The target is the large ribosomal subunit protein bL28 from the bacterium Phenylobacterium zucineum. The binder is a designed miniprotein of 85 residues. Nothing here was tested at the bench: the structures, and every effect on binding, are a model's predictions.

Target sequence: MSRRCEITGVGPMVGHNVSHSNIKTKRRFMPNLTKVTVLSDALGQNVTLRVTNAALRTVDAKGGLDAVLLKARDEVLSPRALKIKRQIKAKLAEQPAA
Starting binder sequence: SRPERDELAADIKLLIIELAIDYGIDDELFRLLLNIARAAEDNEDDDIIADSFQAVLDYLAENGEDRELARALRRIARRFGIPVD

Modelled complex:
């Protein structure tokens, strides 16, 4: 989905689930996503993400993108965030702190 | 309240992430919290979402008080108009 927070995966696809596929009848509203570029120390490069401001504040408060992705449960991460997490893990395994 | 359920779900998922970083999170607390986020994403009725919040609050009362987490949950519920005790 193109309009989702790229950390949590949450986006504007909500409906009463007791109806069949009636989620499209709601007045959908784009989440407050900001396109931000954050540095990944492990990857040695900037990563550009569309995220809510709340997600960005959490990244800033909890020590940066790498710390958040490495500590988060996979089930709460968007597919893009999980891919970045795997890249970070692979990079760290390839070049351990030394 | 109903069109903003994706914000509720995002707030709960960010809370889960913060708990995992700050304290670690046991599997049952994780599942109960995730139930709130999923009910919000599915746009369930307010009473169903309130039951999901209350399940976490009951779990916290039974398994060691975390007053900061309980307060954060009540603040989130109040912001989105979800009645909880």
């Amino acid at each position: 989905m193109s309009r989702r927070c790229e950390i949590t995966g949450v986006g504007p696809m909500v409906g009463h689930n007791v109806s069949h596929s009636n989620i499209k009848t709601k007045r959908r509203f784009m989440p407050n996503l900001t396109k931000v570029t954050v540095l990944s120390d492990a990857l040695g490069q900037n990563v550009t993400l569309r995220v809510t401001n709340a997600a960005l504040r959490t990244v800033d408060a909890k020590g940066g993108l790498d710390a958040v992705l490495l500590k988060a449960r996979d089930e709460v991460l968007s597919p893009r965030a999980l891919k970045i997490k795997r890249q970070i893990k692979a990079k760290l395994a390839e070049q351990p702190a030394a | 309240s109903r069109p903003e359920r994706d914000e509720l779900a995002a707030d709960i998922k960010l809370l889960i992430i913060e708990l995992a970083i700050d304290y670690g999170i046991d599997d049952e607390l994780f599942r109960l919290l995730l139930n709130i986020a999923r009910a919000a994403e599915d746009n369930e009725d307010d009473d169903i979402i309130a039951d999901s919040f209350q399940a976490v609050l009951d779990y916290l009362a039974e398994n060691g008080e975390d007053r900061e987490l309980a307060r954060a949950l009540r603040r989130i519920a109040r912001r989105f108009g979800i009645p909880v005790d």

In the modelled complex, the binder's helix 1 does most of the work. Near its start, A9 and A10 rest on the target's V10, and the K13 side chain hydrogen-bonds to the backbone of T8. L14 sits against T8, A54 and A55. Further along, I16 and I17 meet V76, E18 hydrogen-bonds to T58, I21 covers K62, V68 and K71, and D22 forms a salt bridge with K62. Past the helix, the backbone of I25 hydrogen-bonds to R73. From helix 2, D27 pairs with R73 by charge, and F30 lies over R73, E75 and V76. This design is the first current lead.

Candidate 1: R5Y + F30E + E41V

Problem: Two substitutions fall on helix 2, F30E and E41V, and one on helix 1, R5Y. How does the trio compare with the current lead?

Solution: Predicted binding is reduced, and the lead stays. F30 had covered R73, E75 and V76; E41 only grazed V10 and M13, and R5 had no steady contact. The model settles on no reliable pose for the candidate, so its new contacts are unknown. Glutamate probably makes a poor stand-in for a greasy ring beside V76, but the three changes cannot be separated.

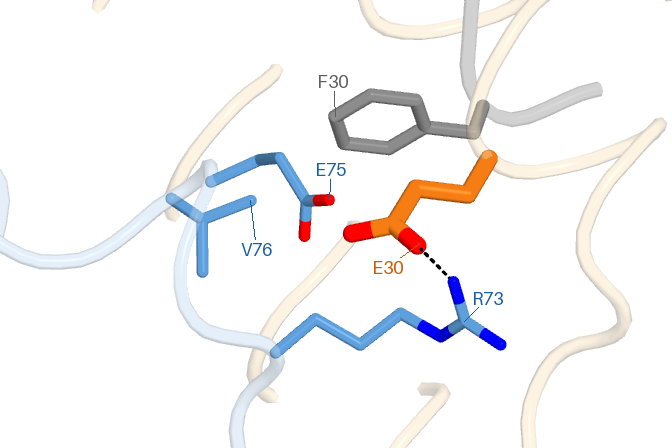
Close-up of F30E, with the old side chain in gray, the new one in orange and target residues R73, E75 and V76 in blue. The close-ups each come from a single predicted structure, whose polar contacts are dashed; a bond that most other predictions lack is treated as absent in the text.

Candidate 2: E7Q + K13W

Problem: Both substitutions are on helix 1. Can a bulky tryptophan take over from K13 while E7 loses its charge?

Solution: This pair is expected to hurt binding, so the lead is kept. K13 had bonded to the backbone of T8 and lain along T8 and V10, whereas E7 had no steady contact. No trustworthy pose emerges for the pair. Tryptophan lacks lysine's charge and is much bulkier, which may be the trouble, though E7Q came with it.

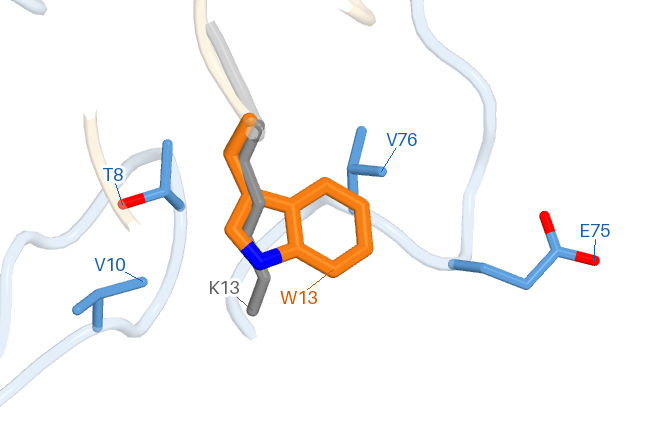
Close-up of K13W laid onto the earlier design's pose, with target residues T8, V10, E75 and V76.

Candidate 3: I16F + A20D

Problem: Midway along helix 1, I16 becomes larger and A20 becomes charged. What follows?

Solution: The pair is predicted to bind more weakly, and the lead does not change. I16 had pressed against V76, and A20 had made only slight contact with K71. The variant's placement is uncertain. An aspartate near K71 might look attractive on charge alone, so the extra bulk at both positions is a likelier culprit; the pairing leaves that open.

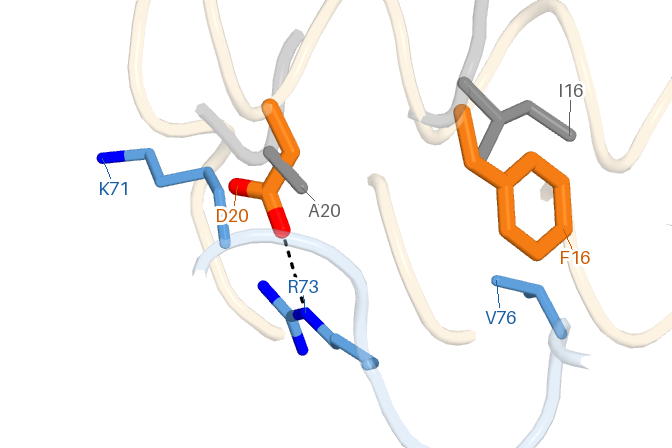
Close-up of I16F and A20D, with target residues K71, R73 and V76.

Candidate 4: F30H

Problem: On helix 2, histidine replaces phenylalanine and nothing else changes. Is a smaller, more polar ring enough?

Solution: Predicted affinity falls, and F30 remains in the lead. The original ring touched R73, E75 and V76; where histidine would sit is not predicted with confidence. A plausible reason is that histidine is less greasy than phenylalanine and so suits V76 less well.

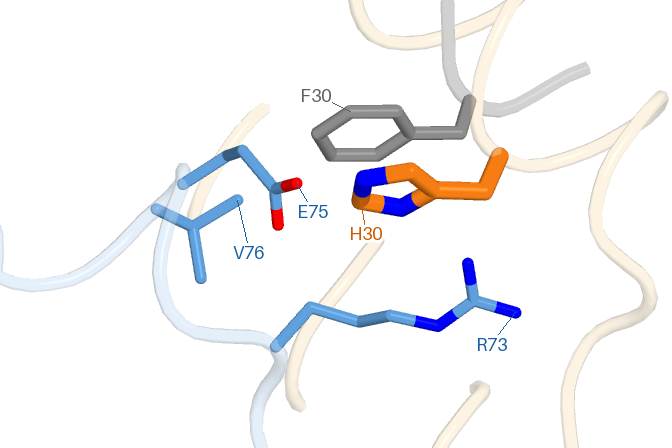
Close-up of F30H, with target residues R73, E75 and V76.

Candidate 5: F30M

Problem: Methionine is greasy but has no ring. Does it do at position 30?

Solution: The substitution is predicted to diminish binding, leaving the lead as it was. The same three neighbors, R73, E75 and V76, are at stake, and again the pose is unreliable. Since methionine keeps the greasy character, the loss of the flat aromatic ring may be what matters here.

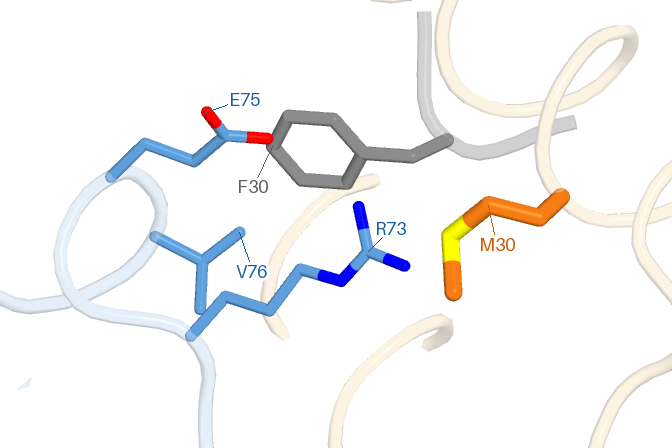
Close-up of F30M, with target residues R73, E75 and V76.

Candidate 6: D6L + I21V + F30H

Problem: F30H returns, now joined by two helix 1 substitutions, D6L and I21V. Does the company change the result?

Solution: Predicted binding is improved, and all three substitutions are carried into a new current lead. D6 had only skimmed V10, G11, P12 and F29; L6 settles against V10, G11, M13 and F29. V21 keeps K62 and K71 but loses V68, while H30 keeps only R73. I25 now also lies against R73. The gain probably owes something to a greasy leucine replacing a charge in a largely greasy patch, but D6L and I21V were never tried apart.

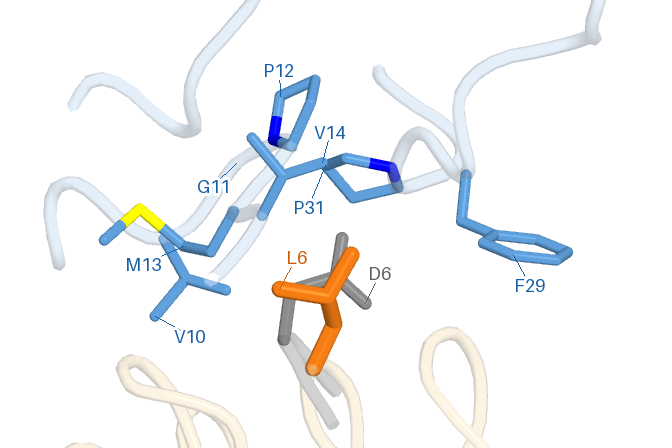
Close-up of D6L, with target residues V10, G11, P12, M13, V14, F29 and P31.

Candidate 7: D22A

Problem: Near the end of helix 1, D22 is cut back to alanine. How much does that one side chain matter?

Solution: It is predicted to bind far more weakly, so D22 stays in the lead. The aspartate had both touched K62 and formed a salt bridge with it. Alanine has no charge to offer K62, which probably explains much of the drop, although no dependable pose is available to check.

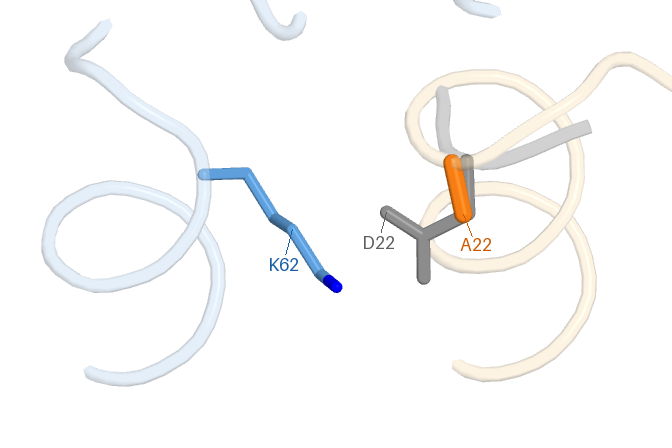
Close-up of D22A, with target residue K62.

Candidate 8: K13D + L14T + A20Y

Problem: Three helix 1 positions change together: one reverses its charge, one turns more polar and one grows much larger. What is the result?

Solution: Predicted affinity falls sharply, and the lead is retained. K13 had bonded to the backbone of T8 and touched V76; L14 had filled a space by T8, A54, A55 and T58; A20 had only brushed K71 and A72. The model cannot place the variant reliably. Threonine is smaller and less greasy than leucine, a likely cost beside the alanines, but the blame cannot be divided.

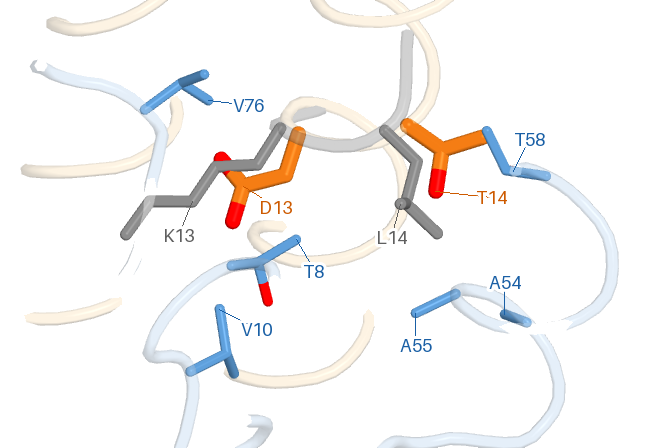
Close-up of K13D and L14T laid onto the earlier design's pose, with target residues T8, V10, A54, A55, T58 and V76.

Candidate 9: D47E

Problem: On helix 3, an acidic residue is swapped for a slightly longer one. Does the interface notice?

Solution: Predicted binding is unchanged, and the lead keeps D47. Neither side chain has a steady contact with the target, and the charge is the same, so little difference would be expected.

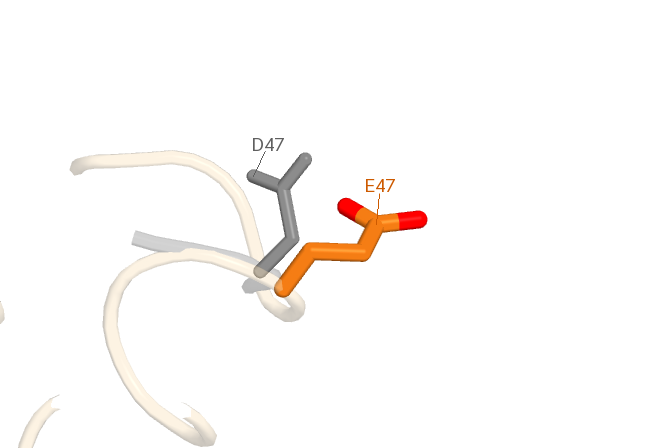
Close-up of D47E, where no target residue is close enough to be drawn.

Candidate 10: L14I + E18Y

Problem: On helix 1, leucine becomes its isomer isoleucine and a glutamate becomes tyrosine. Is either change mild enough?

Solution: Together they are expected to hurt binding badly; neither is adopted. L14 had nestled against T8, A54, A55 and T58, and E18 had hydrogen-bonded to T58 and lain along K62. With no firm pose, the new contacts are unknown. Tyrosine gives up the negative charge near K62, a probable penalty, but L14I may contribute too.

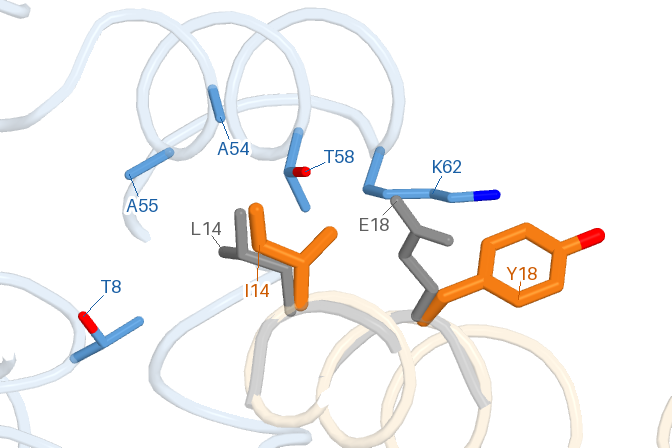
Close-up of E18Y and L14I laid onto the earlier design's pose, with target residues T8, A54, A55, T58 and K62.

Candidate 11: A20S

Problem: Position 20 on helix 1 gains a single hydroxyl group. Is that noticeable?

Solution: The substitution is predicted to boost binding, and S20 enters the current lead. Its own contacts hardly differ: like alanine, serine only grazes K71 and A72. Elsewhere V21 gains V68 while I25 no longer lies against R73. These small shifts do not clearly explain the gain.

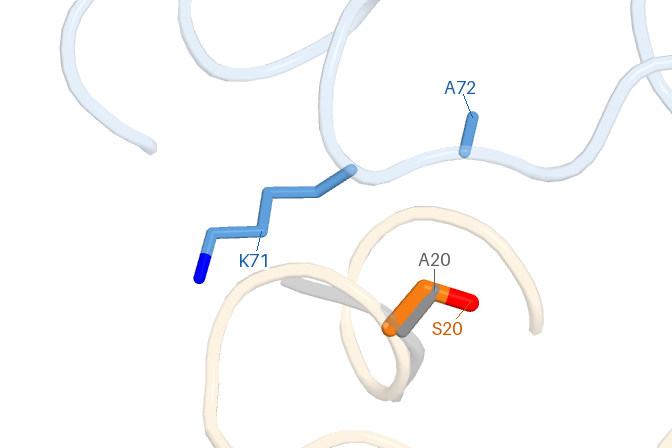
Close-up of A20S, with target residues K71 and A72.

Candidate 12: I16M + L32H

Problem: I16 on helix 1 becomes methionine, and L32 on helix 2 becomes histidine. Does the pair shift the balance?

Solution: The predicted effect is negligible, so the lead stands. M16 still rests on V76, and position 32 has no steady contact before or after. D22 loses some contact with K62. Methionine is greasy like isoleucine, which may be why V76 tolerates the exchange.

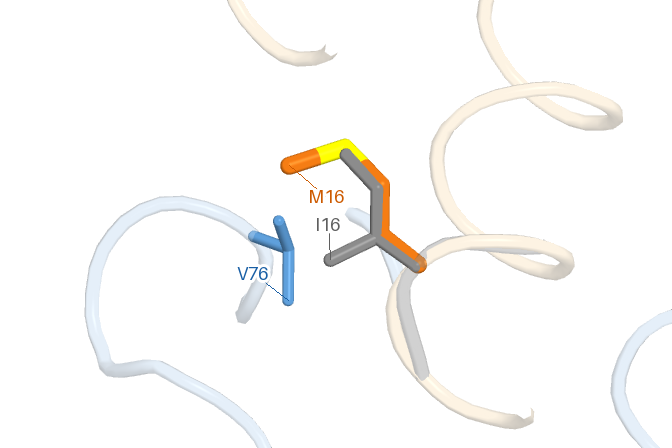
Close-up of I16M, with target residue V76.

Candidate 13: N43D

Problem: In a loop, N43 acquires a negative charge. Does it matter?

Solution: Predicted affinity holds steady, and N43 is kept. Neither residue makes a steady contact with the target, which fits the flat result.

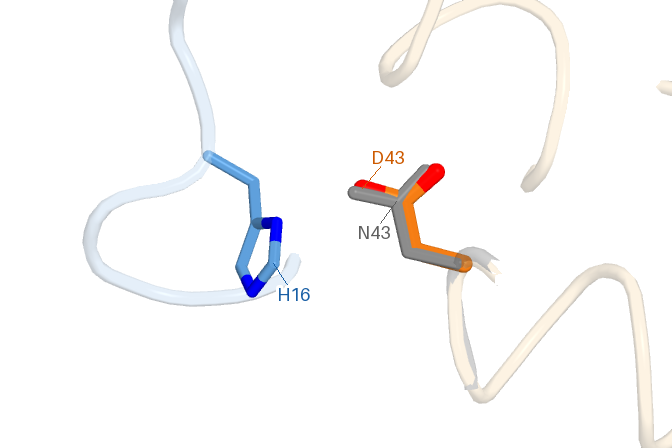
Close-up of N43D, with the old binder laid onto the new pose and target residue H16.

Candidate 14: A10H + D45S

Problem: Early in helix 1, a small alanine becomes histidine, while loop residue D45 becomes serine. What does the pair do?

Solution: The candidate is predicted to bind more tightly, and both substitutions join the current lead. A10 had touched only V10. H10 reaches C5, T8, V10, M30 and T52, and hydrogen-bonds to T52. L6 also gains P12, while L14 loses T58. Position 45 has no steady contact either way. The larger, polar ring at position 10 is the likelier source of the gain, though the two were not tested separately.

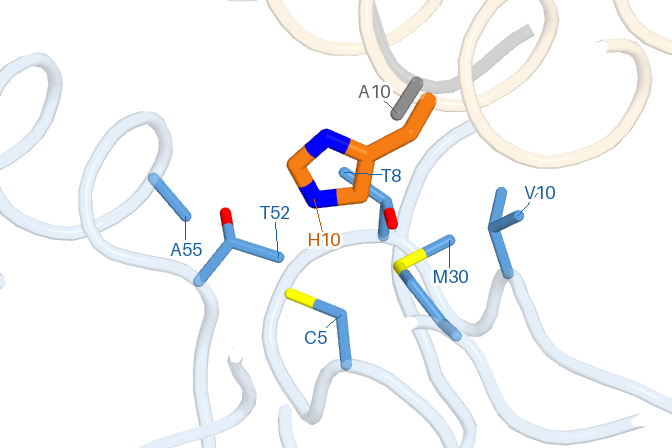
Close-up of A10H, with target residues C5, T8, V10, M30, T52 and A55.

Candidate 15: I16R + D22S + E41D

Problem: I16 becomes charged, D22 loses its charge and E41 on helix 2 is shortened. How does the lead compare?

Solution: The lead is predicted to be far better, and it remains. I16 had met V76, D22 had held K62 by a salt bridge, and E41 had only skimmed G9 and V10. The variant has no dependable pose. Serine cannot replace aspartate's charge opposite K62, a probable factor, but I16R could also be costly.

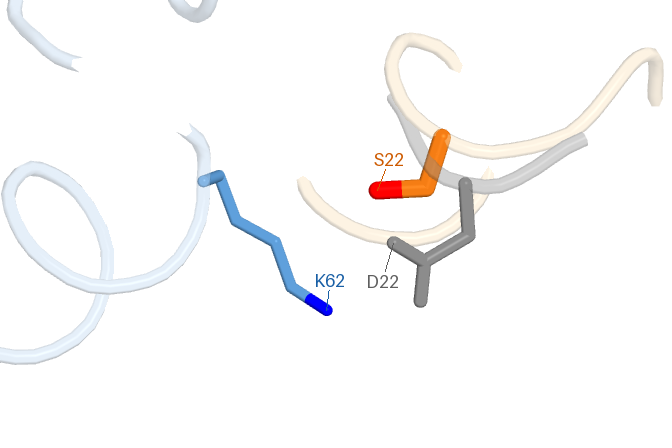
Close-up of D22S laid onto the earlier design's pose, with target residue K62.

Candidate 16: S20T

Problem: Threonine keeps serine's hydroxyl and adds a methyl group. Is there room at position 20?

Solution: Predicted binding is greatly reduced, and S20 stays. Serine had only light contact with K71 and A72, so the lost contacts alone do not account for the size of the drop. The added bulk may be poorly tolerated, but the uncertain pose cannot confirm it.

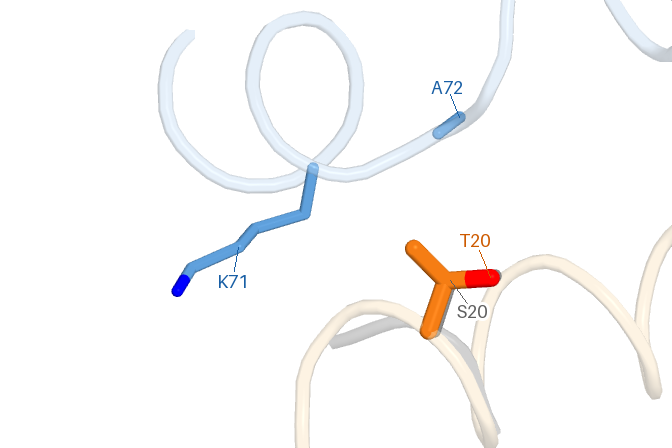
Close-up of S20T laid onto the earlier design's pose, with target residues K71 and A72.

Candidate 17: D22W

Problem: If charge is removed from position 22 but a large aromatic surface is supplied, can that compensate?

Solution: It is expected to hurt binding severely, and D22 is retained. The aspartate's contact and salt bridge with K62 are again at stake, and the variant's pose is unreliable. Tryptophan is large but uncharged, so size does not seem to replace the negative charge.

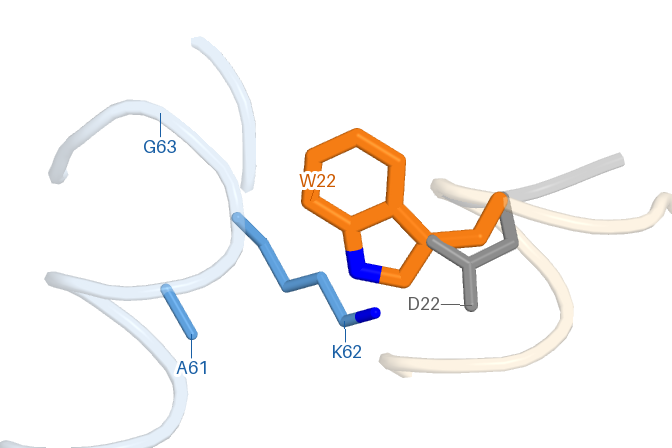
Close-up of D22W laid onto the earlier design's pose, with target residues A61, K62 and G63.

The overall best is therefore the lead formed by A10H + D45S. It carries D6L, A10H, A20S, I21V, F30H and D45S, and is predicted to bind far better than the starting design.

Final binder sequence: SRPERLELAHDIKLLIIELSVDYGIDDELHRLLLNIARAAEDNESDDIIADSFQAVLDYLAENGEDRELARALRRIARRFGIPVD

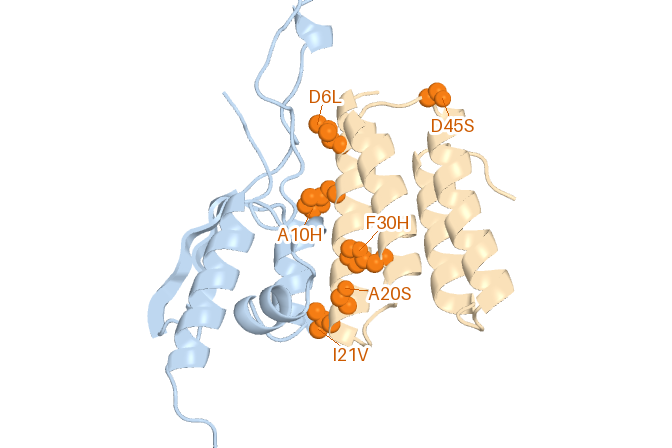
The whole final complex, with the target in pale blue, the binder in pale orange and the side chains that differ from the start as orange spheres.

What this target wants from a binder

The predictions favor a helix 1 that changes character along its length. At its start, a greasy residue at position 6 suits V10, G11 and P12, and histidine at 10 can reach into the pocket around C5, M30 and T52; both came with other substitutions, so their individual credit is unproven. K13 and L14 serve T8 and the nearby alanines, and every candidate that altered them fared worse, always alongside other changes. Position 16 seems to need a greasy side chain against V76: methionine was tolerated, while phenylalanine and arginine appeared only in weaker combinations.

The clearest lesson is D22. Alanine and tryptophan, each tried alone, were both strongly unfavorable, so a negative charge facing K62 looks worth protecting. E18, beside T58 and K62, is probably worth keeping too. Position 20 favors small serine; threonine was heavily penalized.

Position 30 depends on its surroundings. Histidine alone weakened the starting design, yet it belongs to the improved trio, so a substitution's value can change with its partners. Positions 43 and 47, away from the target, accepted mild changes without benefit. What to avoid, on these predictions, is removing the charge at 22, adding bulk at 20, or disturbing K13 and L14 without good reason.